How does a binder hold on to a surface where greasy side chains sit among acids, polar groups and backbone? That was the problem posed by this site on an antibiotic biosynthesis monooxygenase family protein from Gammaproteobacteria. Covering hydrocarbon generally pays, but polar groups stripped of their water need new partners.

The target had this sequence: MYTVLYRWKIHHGKQDAFISGWEVITDHYLANHGALGARLHKISDNNFAAYAQWASKEARDIAFSLNDAPQQAVEKMQESIISSLYPIEMYVISDKLNYNKAKQSNA

The starting minibinder, 76 residues long, had this one: MSEKEREELKEELLAIAYGAASIIKQIRKSGDKSPKAERTKKRAYKVEVAAIYAAADPDDEGLTEEVIENLKELLN

Backbone model:
């Protein structure tokens, strides 16, 4: 499993626009491109991180090659961002998340 | 299967995923929003997803079978 850590610094007062844009874009990749999920994290009022999962690096590369995310959401997110750190690309080599408990709760 | 065979199958499945993505891109460029075009685009997304999952786990024959089924729908 291929995973990416994103980090952003956000303009004061733009947190709701950033979160909304991120959610629409993330939903697009979940629904259309086989993304395996993501979590958005608040580090501080103006600093956010997201952890995103993909079946492979190639899966993410194919998904992004279309450049087909909803443009209004892309613009809203981009306008909220002061800066971003370079994404950290990672591969899962051991998984201790409580996945089985989540599956049982979905039954 | 051997590691060589697994890598070859992975490459073939990724080629299918890229082909599906190309179909989606061409429909978007054309601006065709007819029911047939939207149906073809939806089926192409399904092929892309099935192919990337199968490419990530080539030993899972169920995933490869899903690629074949989704290709049949797309080409129909």
């Amino acid at each position: 499993m291929y995973t990416v850590l994103y980090r952003w610094k956000i303009h004061h007062g733009k947190q709701d626009a950033f979160i909304s844009g991120w959610e629409v874009i993330t939903d697009h990749y979940l629904a259309n491109h086989g993304a395996l999920g993501a979590r958005l994290h608040k580090i501080s009022d103006n600093n956010f991180a997201a952890y995103a999962q993909w079946a492979s690096k190639e899966a993410r590369d194919i998904a992004f090659s279309l450049n087909d995310a909803p443009q209004q959401a892309v613009e809203k997110m981009q306008e909220s961002i002061i800066s971003s750190l370079y994404p950290i690309e990672m591969y899962v080599i051991s998984d201790k998340l409580n996945y089985n408990k989540a599956k049982q709760s979905n039954a | 299967m051997s590691e060589k065979e697994r890598e070859e199958l992975k490459e073939e499945l990724l080629a299918i995923a890229y082909g599906a993505a190309s179909i989606i891109k061409q429909i978007r460029k054309s601006g065709d929003k007819s029911p047939k075009a939207e149906r073809t685009k939806k089926r192409a997304y399904k092929v892309e997803v099935a192919a990337i999952y199968a490419a990530a786990d080539p030993d899972d024959e169920g995933l490869t079978e899903e690629v074949i089924e989704n290709l049949k729908e797309l080409l129909n």

Every structure and every effect on binding here came from a model that predicts complexes and judges their interfaces, and none was measured.

At the start, the binder presented two helices. On its first, Lys10 formed a salt bridge with target Glu58, and Leu14 lay against the same acid. Binder Tyr18 covered target Ile62, while Ala21, Ile24 and Lys25 gathered around target Leu66, and Arg28 reached target Asp68.

On the binder's second helix, Tyr45 rested against target Asn32 and His33 and hydrogen bonded to target Asp68. Binder Glu48 hydrogen bonded to target His33 and leaned on target Ile62. Further along, Val49 met target His33 and Gly34, and Ile52 met target Ala59. Binder Tyr53 lay over target Gly34, Leu36 and Ala55, with a hydrogen bond to the glycine's backbone, and binder Ala56 also touched target Ala55. Each new design was made by swapping binder residues in the best design so far.

The first design changed Tyr18 to Leu. Our model suggested that this greatly hindered recognition of the target. The tyrosine had covered target Ile62, and with leucine the binder could no longer be placed reliably. Leucine is hydrophobic too, so perhaps what it lacked was reach.

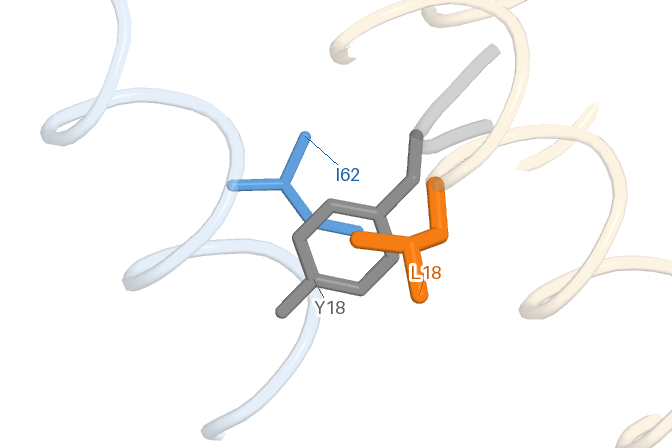
Tyr18 to Leu beside target Ile62, with the old side chain in gray, the new one in orange and the target in blue. Each close-up shows one of several predicted models, with close polar atoms joined by dashes; only those that persist from model to model count as bonds in the text.

Next, the Glu12 to Ile variant, a change on the first helix, was compared with the starting design. Its predicted binding was judged far worse. Neither side chain kept up any contact with the target, so the contacts did not explain the loss.

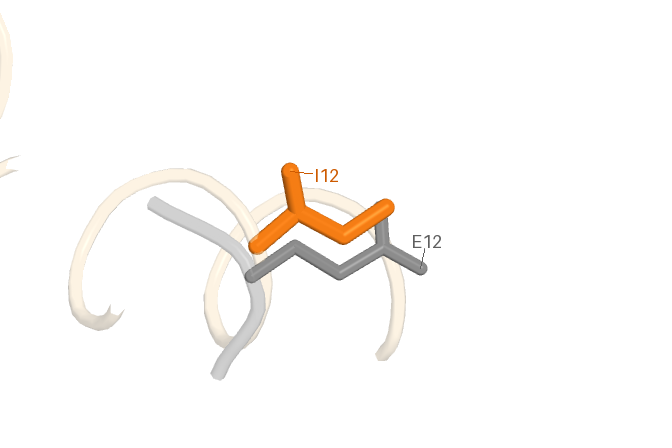
Glu12 to Ile, with no target residue near enough to be drawn.

Given Tyr45 to Phe, the model expected sharply diminished binding. This swap removed only the hydroxyl, the group able to hydrogen bond to target Asp68, yet no convincing arrangement of the complex remained. In the starting design, at least, that bond may have helped fix the second helix in place.

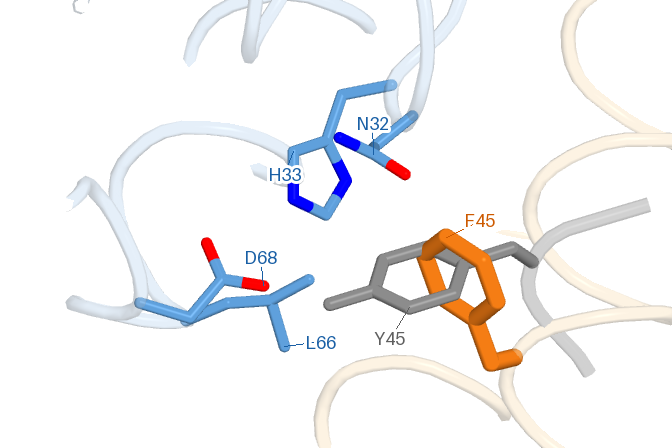
Tyr45 to Phe among target Asn32, His33, Leu66 and Asp68.

With Ala17 to Arg, predicted binding worsened greatly. The alanine, on the first helix, had only grazed target Ile62, and with arginine the binder's position became uncertain. A light contact need not mean spare room, and a long, charged side chain may have had nowhere to go.

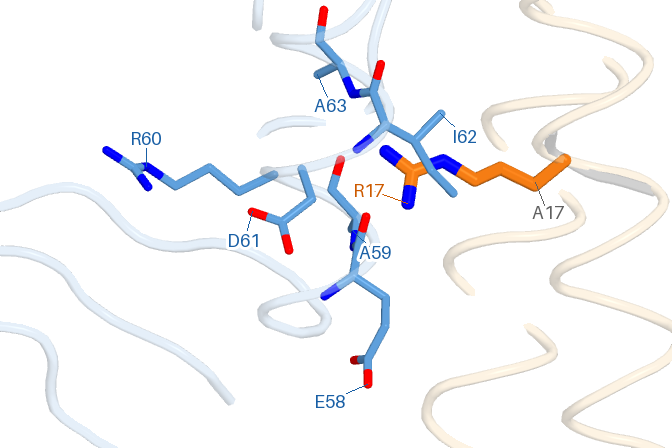
Ala17 to Arg, laid onto the earlier design's pose, near the target stretch from Glu58 to Ala63.

The next design combined Lys10 to Asn, Ala21 to Tyr and Tyr45 to Leu. Our model suggested that these severely hindered recognition, and it found no dependable binding mode. Asparagine could not keep the salt bridge to target Glu58, leucine could not hydrogen bond to target Asp68, and a large ring replaced a methyl beside target Leu66. Any of these could have contributed.

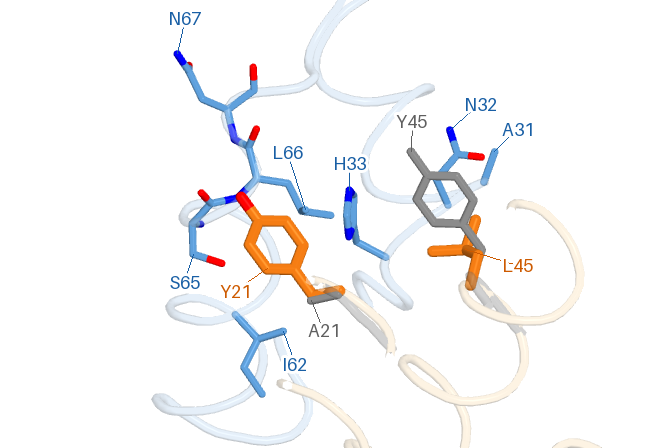
Tyr45 to Leu and Ala21 to Tyr, laid onto the earlier design's pose, with target residues including Asn32, His33, Ile62 and Leu66.

The Glu48 to Met variant was then set against the starting design, and its predicted binding was judged far better. Glutamate had hydrogen bonded to target His33 while leaning on Ile62. Methionine gave up that bond but nestled against the target's His33, Ile62 and Leu66 together. Elsewhere, binder Lys25 gained contact with target Ser65 and binder Ile52 with target Ile62, while binder Tyr45 lost target His33.

A likely reading was that holding a carboxylate beside hydrocarbon cost more than its hydrogen bond repaid, whereas a flexible, nonpolar chain could bridge the histidine ring and the aliphatic patch. This became the best design so far, and Met48 was carried forward.

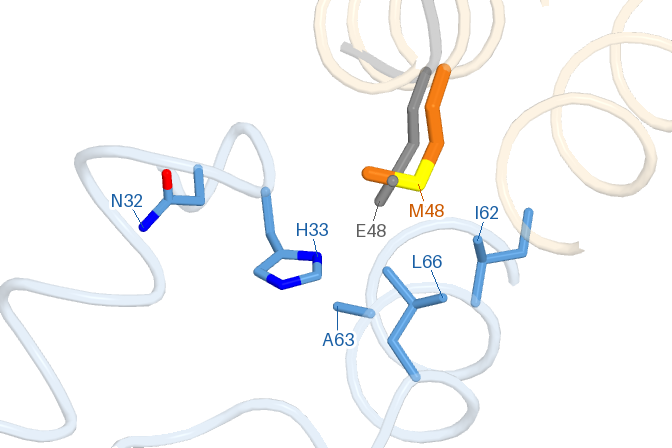
Glu48 to Met among target Asn32, His33, Ile62, Ala63 and Leu66.

Given Ala17 to Tyr on that new background, the model expected greatly diminished binding. Alanine had still just brushed target Ile62, and tyrosine left the complex unresolved. An aromatic ring had now fared like a positive charge at this position, which pointed to size as the shared difficulty.

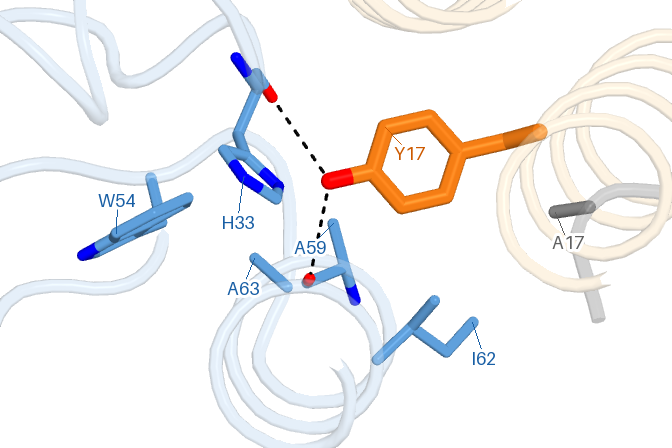
Ala17 to Tyr with target His33, Trp54, Ala59, Ile62 and Ala63.

With Ala17 to Lys, Ile24 to Ala and Tyr53 to Met together, computed binding fell steeply, and the binder found no settled position. The swaps put bulk near target Ile62, trimmed a side chain that had met target Leu66, and removed the tyrosine bonded to the backbone of target Gly34. Crowding at position 17 might have been enough, so the other swaps could not be judged separately.

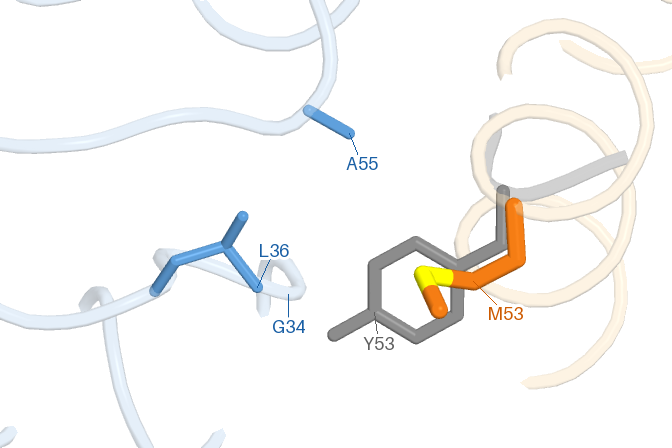
Tyr53 to Met, laid onto the earlier design's pose, beside target Gly34, Leu36 and Ala55.

Then came Glu12 to Leu, Met48 to Lys and Ile52 to Leu. Our model suggested that this set strongly hindered recognition, and it gave no trustworthy placement. Glu12 had made no lasting contact, but lysine brought charge back to where methionine had met target Ile62 and Leu66, and Leu52 changed the branching against target Ala59 and Ile62. The charge was a plausible cause, though it was not tested alone.

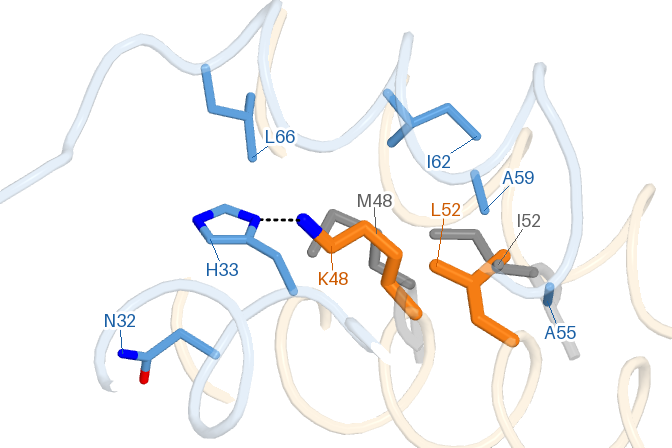
Met48 to Lys and Ile52 to Leu, with target residues including His33, Ala59, Ile62 and Leu66.

A design carrying Val49 to Phe, Tyr53 to Leu and Ala56 to Leu was weighed against the best design so far. Its modelled binding was judged much worse. The original residues had covered the target's His33, Gly34, Leu36 and Ala55, and their replacements yielded no clear docking. Glycine and alanine let a helix come close, so the larger side chains may have pushed it away, while leucine could not supply the hydrogen bond of Tyr53.

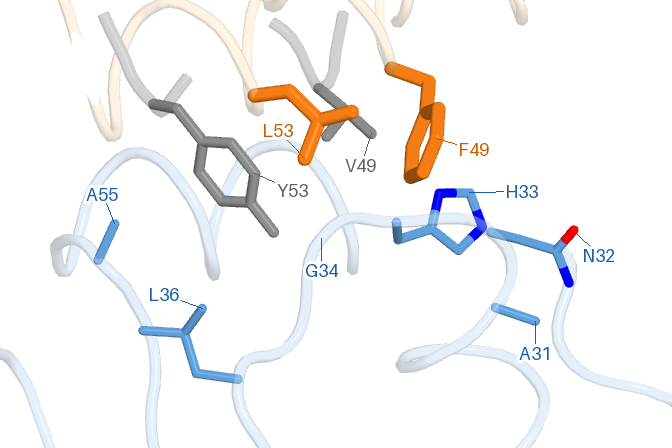
Val49 to Phe and Tyr53 to Leu, with target residues including His33, Gly34, Leu36 and Ala55.

Given Lys25 to His, the model expected diminished binding. The lysine had stretched from the first helix along target Ser65 and Leu66, whereas histidine only skimmed Leu66. We tend to think of lysine as a charge, but here its flexible hydrocarbon stem was probably the useful part.

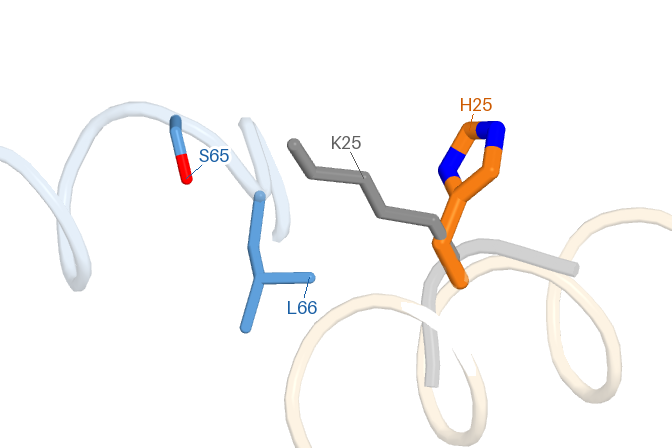
Lys25 to His beside target Ser65 and Leu66.

Predicted binding with Ala21 to Asp, Met48 to Asn and Ile52 to Trp worsened drastically, and the model could not say where the binder sat. An acid replaced the methyl near target Leu66, a short amide replaced the methionine spanning target His33, Ile62 and Leu66, and a bulky indole arrived by target Ala59. Misplaced polarity and crowding were both reasonable suspects.

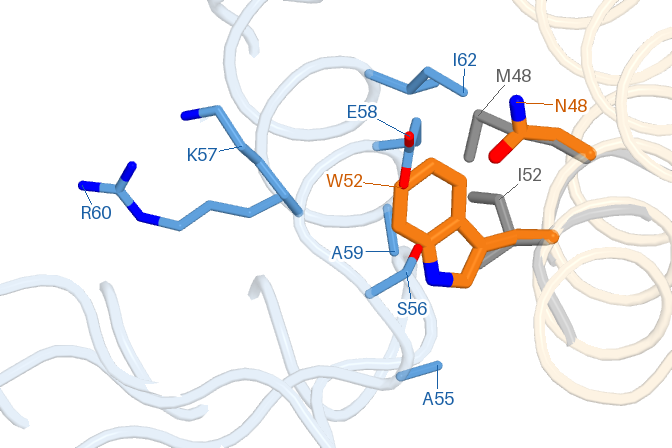
Ile52 to Trp and Met48 to Asn, laid onto the earlier design's pose, with target residues including Ala55, Glu58, Ala59 and Ile62.

Glu12 to Ile then returned, this time alongside Met48. Our model suggested that it left recognition about the same, and the swap was not kept. Position 12 again stayed clear of steady contact, although the salt bridge from binder Lys10 to target Glu58 disappeared. The same swap had been very costly in the starting design, so perhaps the interface with Met48 was more tolerant.

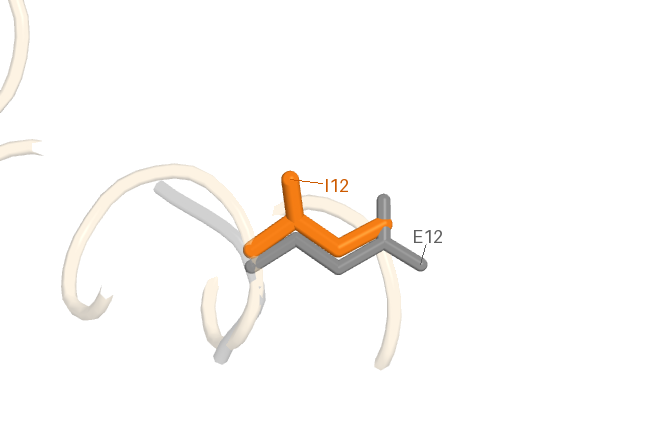
Glu12 to Ile, with no target residue within drawing distance.

The variant with Tyr18 to Arg, Tyr45 to Phe and Ile52 to Thr was compared with the best design so far. Its predicted binding was judged better. Arg18 kept the contact with target Ile62, consistent with a need for reach there. Phe45 lost the hydrogen bond to target Asp68, but kept target Asn32 and added His33 and Leu66. Thr52 stayed against target Ala59 while letting go of Ile62, and binder Arg28 gained a salt bridge with target Asp68.

Tyr45 to Phe had fared very badly on its own in the starting design. Here, Met48 may have supported the ring, and Arg28 may have compensated the target's acid for the missing hydroxyl. No single swap could take the credit, and all three were carried forward.

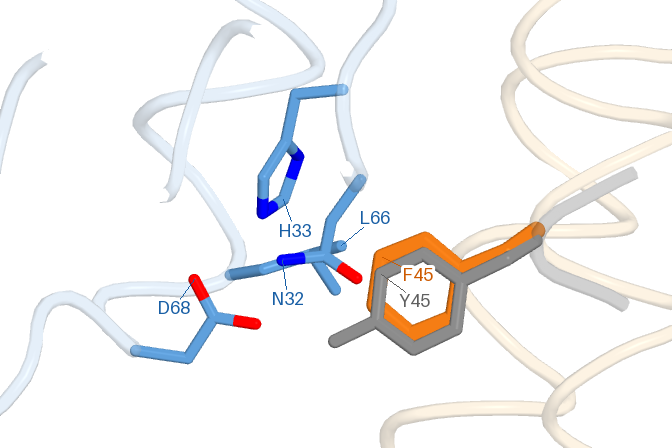
Tyr45 to Phe with target Asn32, His33, Leu66 and Asp68.

Given Phe45 to Trp, the model expected greatly diminished binding. Tryptophan kept the phenylalanine's partners, reached target Asp68 and hydrogen bonded to the backbone of target Asn32. Binder Lys25 also gained a hydrogen bond to target Ser65, and binder Arg28 one to the backbone of target Leu66. However, binder Met48 lost target His33, and the salt bridge from Lys10 to target Glu58 broke. The bigger ring may have shifted the whole binder, though the contacts hardly explained so large a drop.

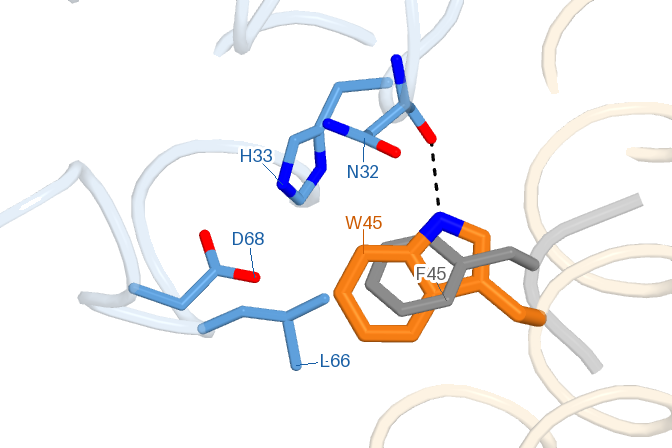
Phe45 to Trp among target Asn32, His33, Leu66 and Asp68.

With Val49 to Thr, modelled binding worsened. Valine had touched both target His33 and Gly34, while threonine kept only the glycine, although binder Lys25 gained a hydrogen bond to target Ser65. Since the swap exchanged a methyl for a hydroxyl with little change in shape, the histidine seemed to prefer a nonpolar neighbor here.

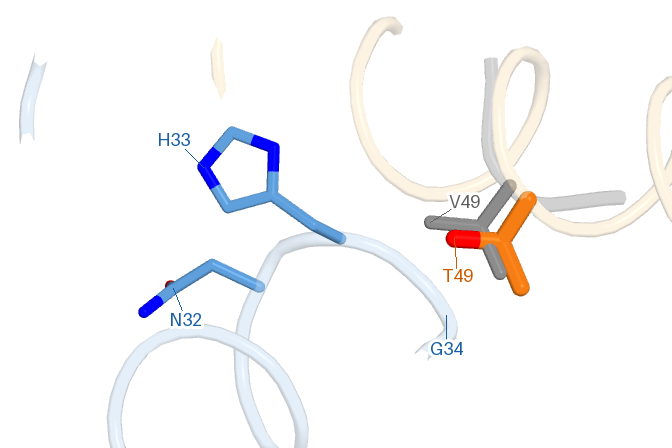
Val49 to Thr beside target Asn32, His33 and Gly34.

Another design changed Met48 to Leu, and our model suggested that this hindered recognition. Leucine held on to target Ile62 but lost His33 and Leu66. Being hydrophobic was apparently only part of the job, since the shorter, branched side chain did not span the patch as methionine had.

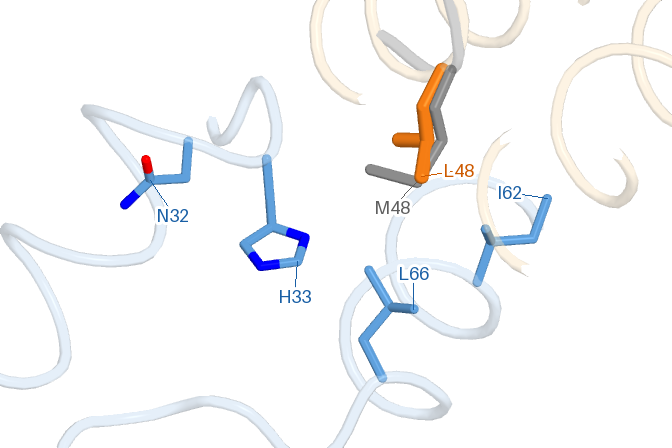
Met48 to Leu among target Asn32, His33, Ile62 and Leu66.

The best design overall therefore carried Tyr18 to Arg, Tyr45 to Phe, Glu48 to Met and Ile52 to Thr. It was predicted to bind far better than the start, with a confidently modelled interface.

This was its sequence: MSEKEREELKEELLAIARGAASIIKQIRKSGDKSPKAERTKKRAFKVMVAATYAAADPDDEGLTEEVIENLKELLN

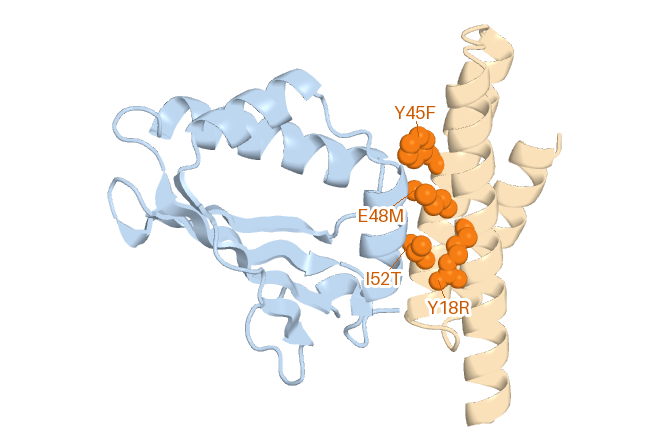
The whole final complex, with the target in pale blue, the binder in pale orange and the side chains that differ from the start as orange spheres.

So what did this target want from a binder? Most clearly, the predictions favored a long, flexible, nonpolar side chain at binder position 48, spanning the target's His33, Ile62 and Leu66. Around it they favored nonpolar Val49 against target His33, and the long stem of Lys25 along target Ser65 and Leu66. As a set, they also favored a far-reaching Arg18 over target Ile62, a phenyl ring at 45 and a compact Thr52, with Arg28 pairing with target Asp68. Binder Lys10, Leu14, Ile24, Tyr53 and Ala56 completed the interface, though none was swapped alone.

The predictions went against bulk at binder position 17, leucine at 18, tryptophan at 45, and shorter or charged side chains at 48. They also disfavored dropping the hydroxyl at 45 in the otherwise unchanged starting design. Across this site, close nonpolar fit appeared to count for more than extra hydrogen bonds, and the predicted worth of a swap depended on the residues that came with it.